# Designing a minibinder for a cyclic nucleotide-binding domain

The target is a cyclic nucleotide-binding domain-containing protein from Aciditerrimonas ferrireducens.

Target sequence: MASTADLDLRQHWLFEGLSAKEERALRRVGSLRELPARSVLYEEGGPGDEMAVILEGTVAIRRNGRLLARVGPGDTVGELAVLDGEPRSASVVALTDLRLLTFPRRAVRDLLDQEPGLAGKLLAALARRLRDADRRAYD

Starting binder: MLREYLFKLLKFAKRYLKAKEQGASDEEIDEARRQMKEAVREVVEYLEKNGGDKEVYDAFKSLL

Predicted complex (target, then binder):
């Protein structure tokens, strides 16, 4: 069953400030995907035409064959390509079976244009996250 | 327009946050912080020229 009805994207820190309407609008433009372990979700150098939110499972992010990070549920991948339309700067490979919500670049951009204040709310979430990270660096 | 600044800041903010969380070297964290603050400066400058939510502006200004 590939339904988004049971999801709440506001569990991810970036989306925690969204209204229920905004969260539903974002979730509605997403497509649920399941991929087995070892699948390549995005290839370095490939087209930057979507991003994803990890719902279940873990991925490795690699560049030039080197592991840059592992990310799991609640994290986003591929958002940079949505920004600039440039080829992927890193590969994203499933370490486990995955459930993902994927968002085409155009759909994300259209949503940000259609929902007043959404970009500001995402910026506010970023500011809170960054302020917390800097504050904990006492003296 | 604002969305472009949002995604650029997201890029560098995630790099900075991940570097701190994963225990990168001090040099890597400092470079990531520098890049993140440059993106923050761009947002602040955009908001100064075009207006925007005061809470957002104040939050980012305080990071500089």
């Amino acid at each position: 069953m590939a339904s988004t009805a049971d999801l709440d994207l506001r569990q991810h820190w970036l989306f925690e400030g969204l209204s229920a309407k905004e969260e539903r609008a974002l979730r509605r433009v997403g497509s649920l995907r399941e991929l087995p372990a070892r699948s390549v979700l995005y290839e370095e150098g490939g087209p930057g035409d979507e991003m994803a939110v990890i719902l279940e499972g873990t991925v490795a992010i690699r560049r030039n064959g080197r592991l840059l990070a592992r990310v799991g549920p609640g994290d986003t991948v591929g958002e940079l390509a949505v920004l600039d339309g440039e080829p992927r700067s890193a590969s994203v490979v499933a370490l486990t079976d995955l459930r993902l919500l994927t968002f085409p670049r155009r759909a994300v951009r259209d949503l940000l244009d259609q929902e007043p204040g959404l970009a500001g709310k995402l910026l506010a979430a970023l500011a809170r996250r960054l302020r917390d990270a800097d504050r904990r660096a006492y003296d | 327009m604002l969305r472009e600044y949002l995604f650029k800041l997201l890029k560098f903010a995630k790099r900075y946050l991940k570097a701190k969380e994963q225990g990168a070297s001090d040099e890597e964290i400092d470079e990531a912080r520098r890049q993140m603050k440059e993106a923050v400066r761009e947002v602040v400058e955009y908001l100064e020229k075009n207006g925007g939510d005061k809470e957002v502006y104040d939050a980012f200004k305080s990071l500089l």

Every structure and binding outcome described here is computed, not measured.

## The body of the binder's first helix

Q: What comes of changing the binder's leucine 9 to tyrosine and lysine 20 to valine?

A: Computed binding falls sharply, and the starting design remains the incumbent. Leu9 lies against the target's Leu126, while Lys20 hydrogen-bonds to the backbone of the target's Ala133. The variant cannot be placed reliably, so its contacts cannot show which mutation is responsible.

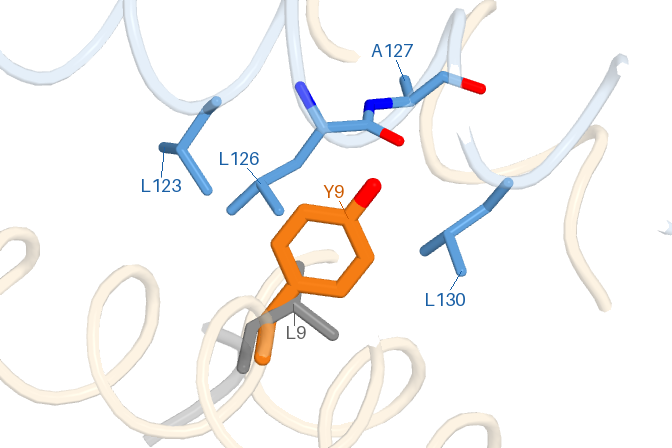
Leucine 9 to tyrosine, overlaid on the earlier pose near the target's Leu126 and Leu130, with the old side chain gray, the new one orange and target residues blue. Throughout, dashed lines are the polar contacts of just the one model drawn; the discussion ignores those that don't recur across predictions.

Q: What if leucine 9 to tyrosine comes with methionine 1 to serine and leucine 10 to phenylalanine?

A: By the model, this variant is far less likely to bind and is dropped. Met1 has no lasting contact, but Leu10 nestles against the target's Leu14, Glu79 and Leu126. No dependable pose emerges, perhaps because neighboring rings crowd the interface.

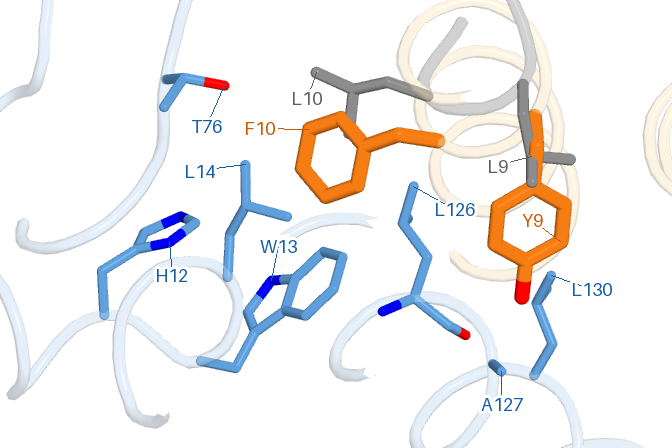
Leucine 9 to tyrosine and leucine 10 to phenylalanine, overlaid on the earlier pose near the target's Trp13, Leu14 and Leu126.

Q: How does leucine 10 to phenylalanine fare alongside glutamate 4 to aspartate?

A: Computed binding is essentially unchanged, so the incumbent stays. Phe10 keeps the target's Leu14 and Leu126 but loses Glu79, and Asp4 gives up a faint contact with the target's Leu83. A ring at position 10 is tolerable in this setting.

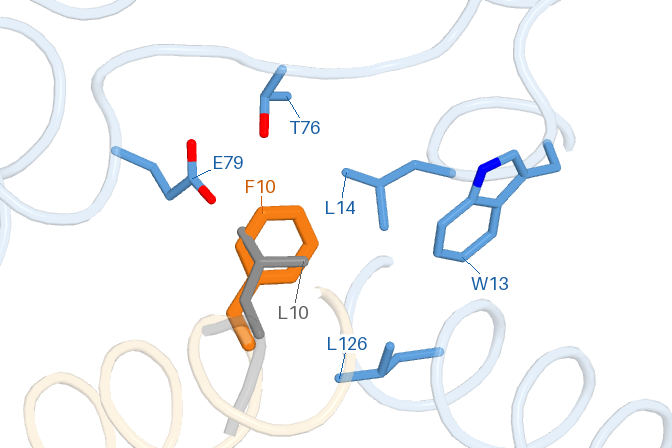
Leucine 10 to phenylalanine, with the target's Leu14, Glu79 and Leu126.

Q: And leucine 9 to tyrosine paired with alanine 59 to methionine?

A: The pair is far less likely to bind, by the model, and is discarded. Ala59, on the third helix, only grazes the target's Ala127 and Arg131, and the variant has no trustworthy pose. Tyr9 is common to all the steep losses so far, suggesting that its bulky, polar-tipped ring suits the hydrophobic surface around the target's Leu126 poorly.

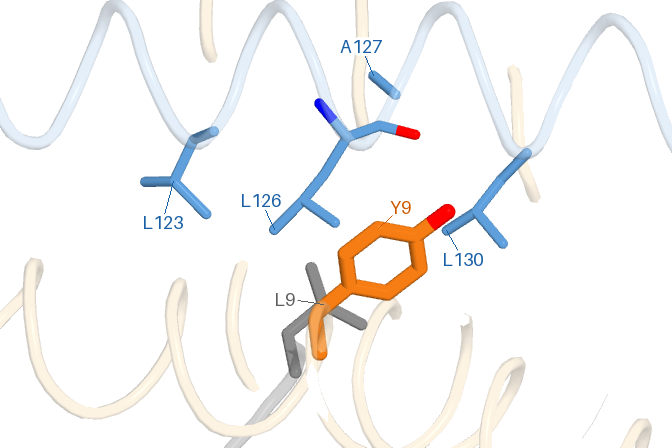
Leucine 9 to tyrosine, overlaid on the earlier pose beside the target's Leu123, Leu126, Ala127 and Leu130.

## The binder's amino terminus

Q: What follows from leucine 2 to valine and arginine 3 to alanine?

A: Computed binding goes up, and this becomes the incumbent. Val2 keeps the target's Ala119 while releasing Leu123. Arg3 forms a salt bridge with the target's Asp113 but also sits near the positively charged Arg109; Ala3 sheds both interactions and still touches Leu112. Relief from charge repulsion may outweigh the lost bridge, though Val2 could also contribute.

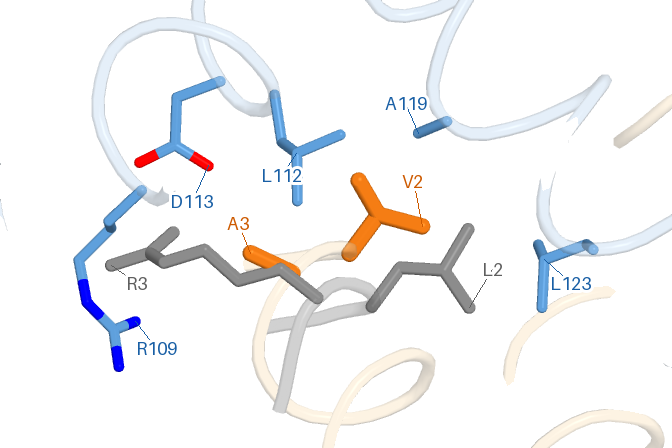
Leucine 2 to valine and arginine 3 to alanine, with the target's Arg109, Asp113 and Ala119.

## The middle of the interface and the second helix

Q: What happens with leucine 10 to glutamine, arginine 33 to lysine and serine 62 to threonine?

A: Computed binding drops steeply, and the incumbent holds. Leu10 rests against the target's Leu14, Arg33 reaches from the second helix to pair with the target's Asp134, and Ser62 skims its Arg131. The variant's placement is uncertain. Putting a polar amide into a hydrophobic contact is one plausible cost.

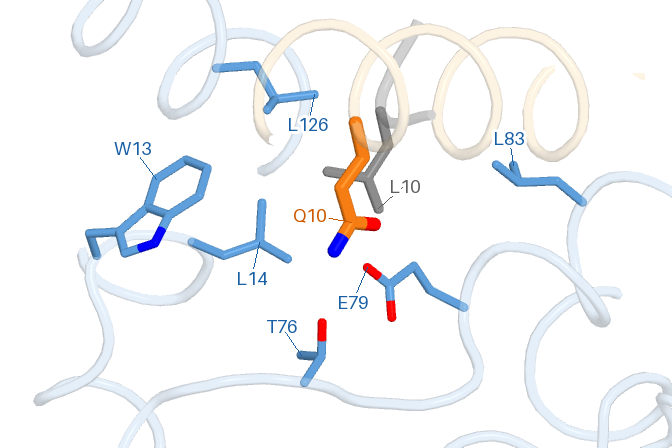
Leucine 10 to glutamine, among the target's Trp13, Leu14 and Leu126.

Q: What is the effect of lysine 14 to serine with serine 62 to asparagine?

A: The variant is about as likely to bind, by the model, and is not adopted. Ser14 loses the salt bridge to the target's Glu79 and merely brushes Gly74 and Asp75, while Asn62 makes no stable contact. The binder's Lys18 gains a hydrogen bond to the backbone of the target's Arg70, which may compensate.

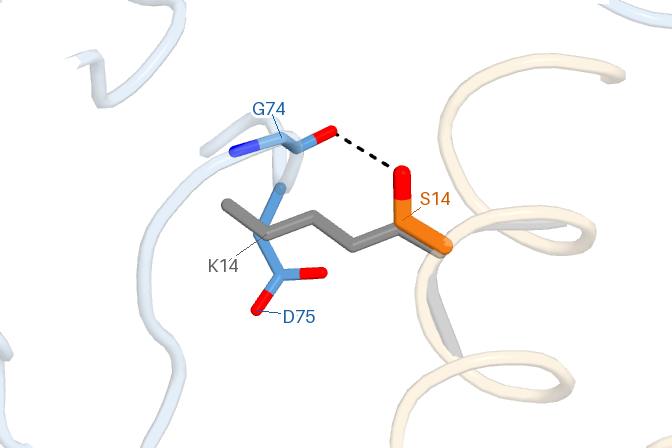
Lysine 14 to serine near the target's Gly74 and Asp75, with the old binder overlaid on the new pose.

Q: How about leucine 10 to asparagine and arginine 33 to phenylalanine?

A: Computed binding goes down heavily, leaving the incumbent in place. There is no reliable pose to inspect, but asparagine is a poor hydrophobic partner for the target's Leu14, and phenylalanine cannot form a salt bridge with its Asp134. Either could matter.

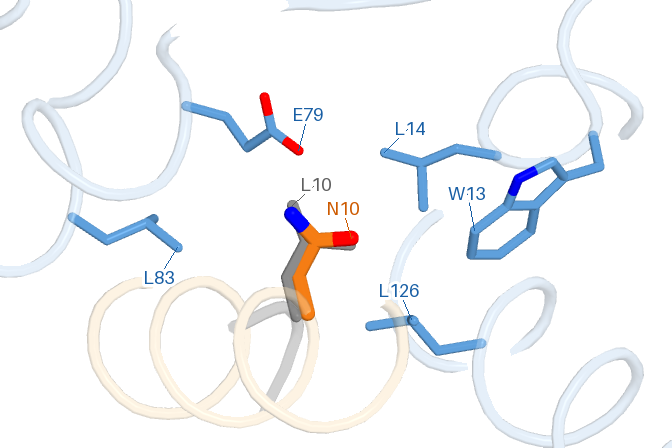
Leucine 10 to asparagine, overlaid on the earlier pose near the target's Leu14 and Leu126.

Q: What about leucine 10 to lysine, lysine 18 to arginine and phenylalanine 60 to alanine?

A: This variant is much less likely to bind, by the model, and is set aside. Lys18 hardly reaches the target's Val71, but Leu10 meets its Leu14 and Phe60 covers its Leu123 and Ala127. No settled pose appears, possibly because hydrophobic support is removed from both the first and third helices.

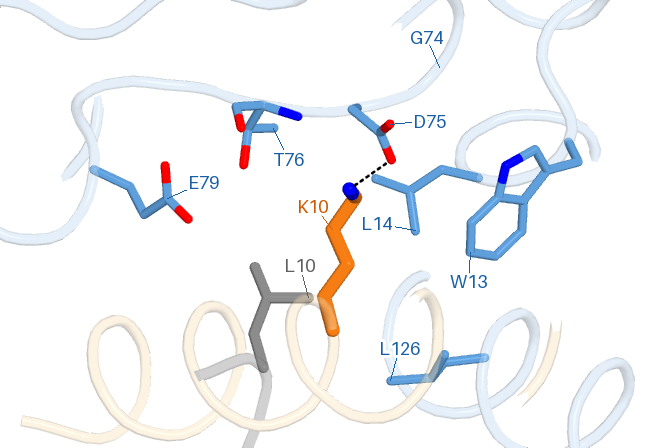
Leucine 10 to lysine, with the target's Trp13, Leu14, Glu79 and Leu126.

Q: Where do alanine 13 to leucine and arginine 33 to lysine lead?

A: Computed binding goes down, and neither is kept. Leu13 touches the target's Leu130, just as alanine does. Lys33 retains the positive charge but not the salt bridge to the target's Asp134, and the binder's Leu10 parts from the target's Leu14. Lysine's shorter reach or leucine's extra bulk could be responsible.

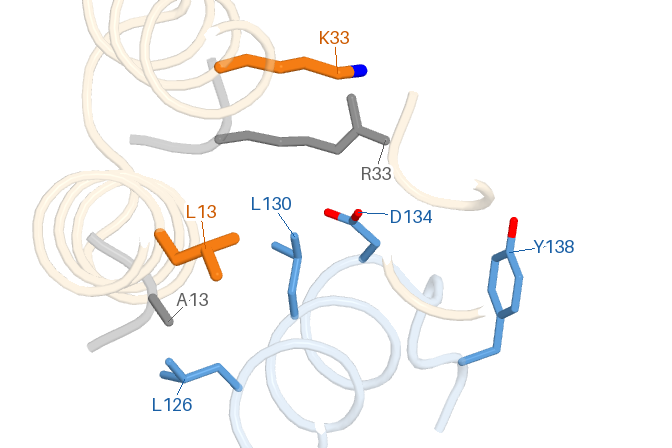
Alanine 13 to leucine and arginine 33 to lysine, with the target's Leu130 and Asp134.

## The first helix, near the target's Arg109 and Leu126

Q: What do methionine 1 to serine and glutamate 4 to aspartate do together?

A: The design is more likely to bind, by the model, and takes over as incumbent. Ser1 only lightly meets the target's Arg109 and Asp113. Where Glu4 just grazes Arg109, Asp4 forms a salt bridge, the likeliest source of the gain. Asp4 makes no such bridge in its earlier trial, with Arg3 and Phe10 present, so context seems to matter.

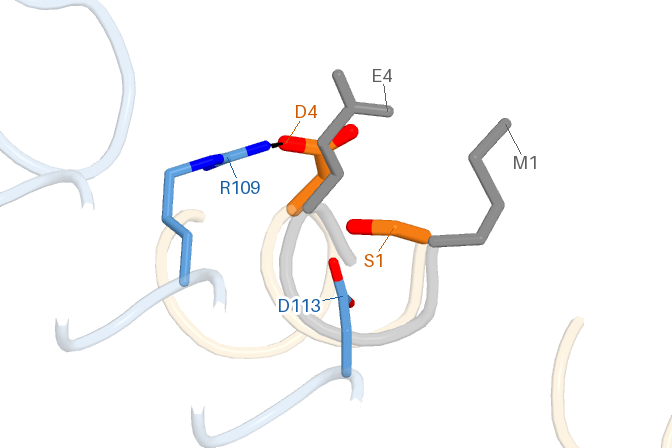
Methionine 1 to serine and glutamate 4 to aspartate, with the target's Arg109 and Asp113.

Q: What if aspartate 4 to glutamate is combined with leucine 9 to phenylalanine?

A: Computed binding declines sharply, so the incumbent stands. Glu4 loses the bridge to the target's Arg109. Phe9 spreads beyond the target's Leu126 to Leu123, Ala127 and Leu130, but the binder's Leu6 loses the target's Leu112 and Phe7 loses Met51. As suspected for tyrosine, a ring here may disturb the surrounding fit.

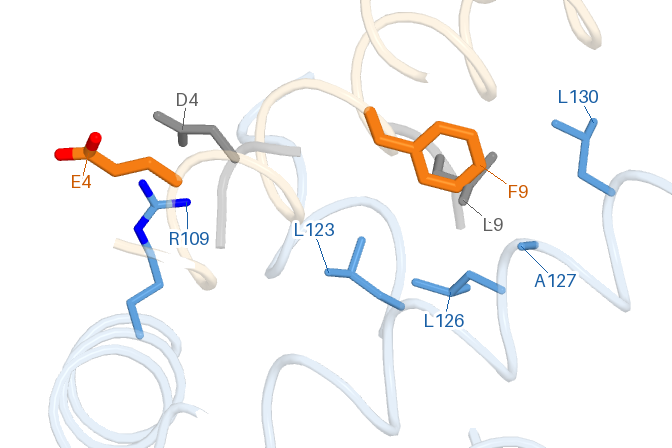
Aspartate 4 to glutamate and leucine 9 to phenylalanine, with the target's Arg109, Leu123, Leu126 and Leu130.

## Along the first and third helices

Q: How do leucine 9 to asparagine, leucine 17 to phenylalanine and leucine 63 to valine fare?

A: They leave the design less likely to bind, by the model, and are not retained. Asn9 scarcely contacts the target's Leu126, although Phe17 adds the target's Ala133 and Val63 adds Ala127. The binder shifts, taking Phe7 off the target's Met51 and Val82 and bringing Lys18 near the like-charged target Arg63. Weaker hydrophobic contact at position 9 may contribute.

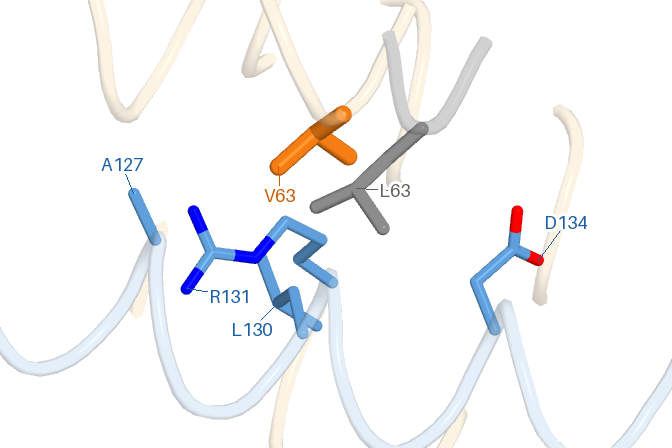
Leucine 63 to valine, with the target's Ala127, Leu130 and Arg131.

Q: What results from leucine 6 to isoleucine, lysine 20 to valine and alanine 59 to methionine?

A: Computed binding rises, making this the incumbent. Ile6 trades the target's Leu112 for Ala119 while keeping Leu122 and Leu123. Val20 exchanges the hydrogen bond to the target's Ala133 for contact with Arg136 and Ala137. Met59 lies along the target's Ala127, Arg128 and Arg131, a surface alanine hardly reaches, and Ser1 gains a hydrogen bond to the target's Asp113. No mutation can be credited alone, but Val20 and Met59 both fared badly alongside Tyr9, strengthening the case against that tyrosine.

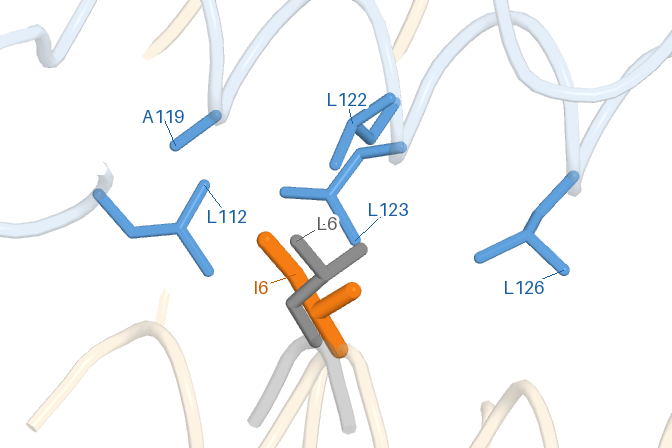
Leucine 6 to isoleucine, with the target's Leu112, Ala119, Leu122 and Leu123.

Q: What happens with alanine 3 to phenylalanine, isoleucine 6 to leucine and leucine 10 to phenylalanine?

A: By the model, the variant is far less likely to bind, and the incumbent remains. Phe3 extends from the target's Arg109 to Arg105, Val108 and Leu112, Leu6 swaps Ala119 for Leu112, and Phe10 swaps Glu79 for Thr76. Meanwhile the binder's Phe7 loses the target's Glu79 and Val82, and Ser1 loses its hydrogen bond. Added rings on both sides of Phe7 may unseat it.

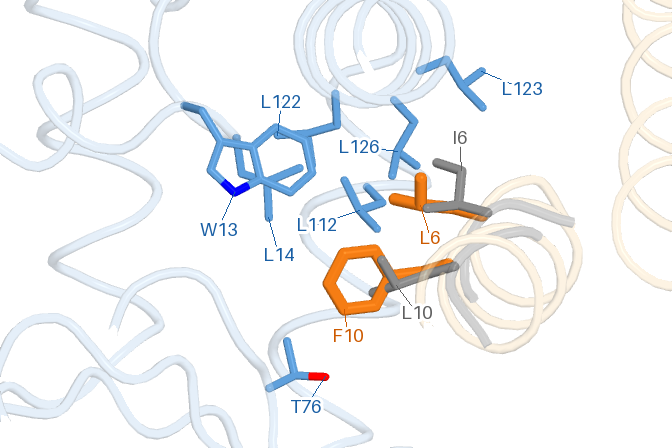
Isoleucine 6 to leucine and leucine 10 to phenylalanine, with the target's Leu14, Thr76, Leu112 and Leu126.

Q: What comes of leucine 10 to isoleucine with leucine 47 to glutamate?

A: Computed binding goes down steeply, and the pair is rejected. Ile10 keeps the target's Leu126 but loses Trp13, Leu14 and Glu79, while the binder's Ser1 and Lys14 lose hydrogen bonds to the target's Asp113 and Thr76. Position 47, on the second helix, only skims the target's Leu123 either way. Isoleucine's branching close to the backbone may fit poorly, though the new charge at 47 could also be costly.

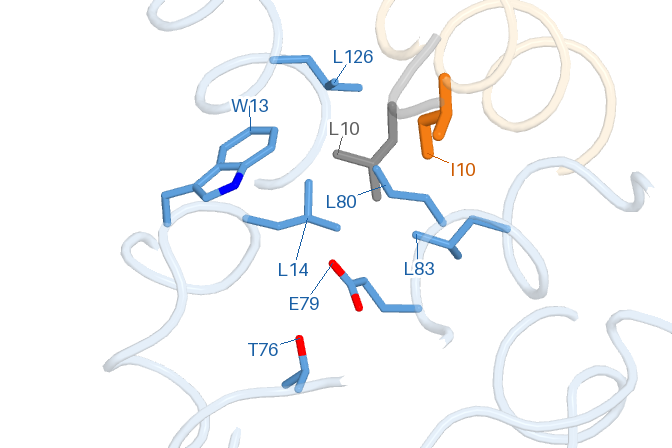
Leucine 10 to isoleucine, with the target's Trp13, Leu14, Glu79 and Leu126.

## The whole interface

The best design carries Ser1, Val2, Ala3, Asp4, Ile6, Val20 and Met59. By the model, it is far more likely to bind than the starting design, and its interface is predicted with confidence.

Final binder: SVADYIFKLLKFAKRYLKAVEQGASDEEIDEARRQMKEAVREVVEYLEKNGGDKEVYDMFKSLL

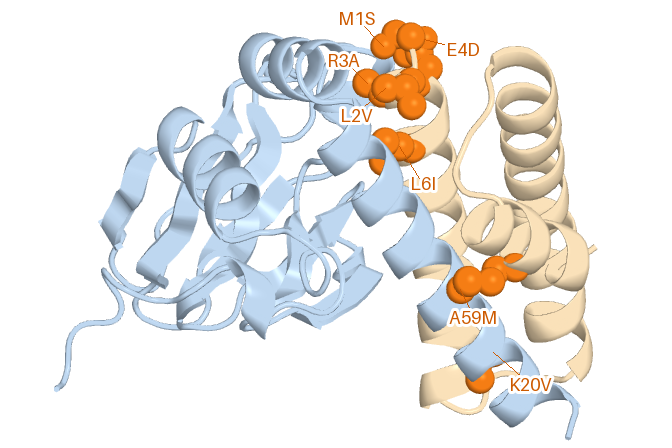
The final complex, with the target pale blue, the binder pale orange and side chains that differ from the start as orange spheres.

The predictions favor a hydrophobic first-helix face, with Ile6, Leu9 and Leu10 against the target's Leu122, Leu123, Leu126 and Leu14. The binder's Phe7, never mutated, sits among the target's Met51, Val82, Leu83, Val108 and Leu112. From the third helix, Met59, Phe60 and Leu63 cover the target's helix from Leu123 to Arg131.

At the edges, they favor small residues at binder positions 1 to 3, Asp4 facing the target's Arg109, Val20 by its Ala137 and Arg33 paired with its Asp134. The binder's Lys14 salt bridge appears replaceable.

Although the mutations always come in combination, the predictions argue against positive charge at binder position 3, aromatic or polar residues at 9, and polar residues or isoleucine at 10, where phenylalanine is neutral at best. Leucine is the favored choice at both 9 and 10.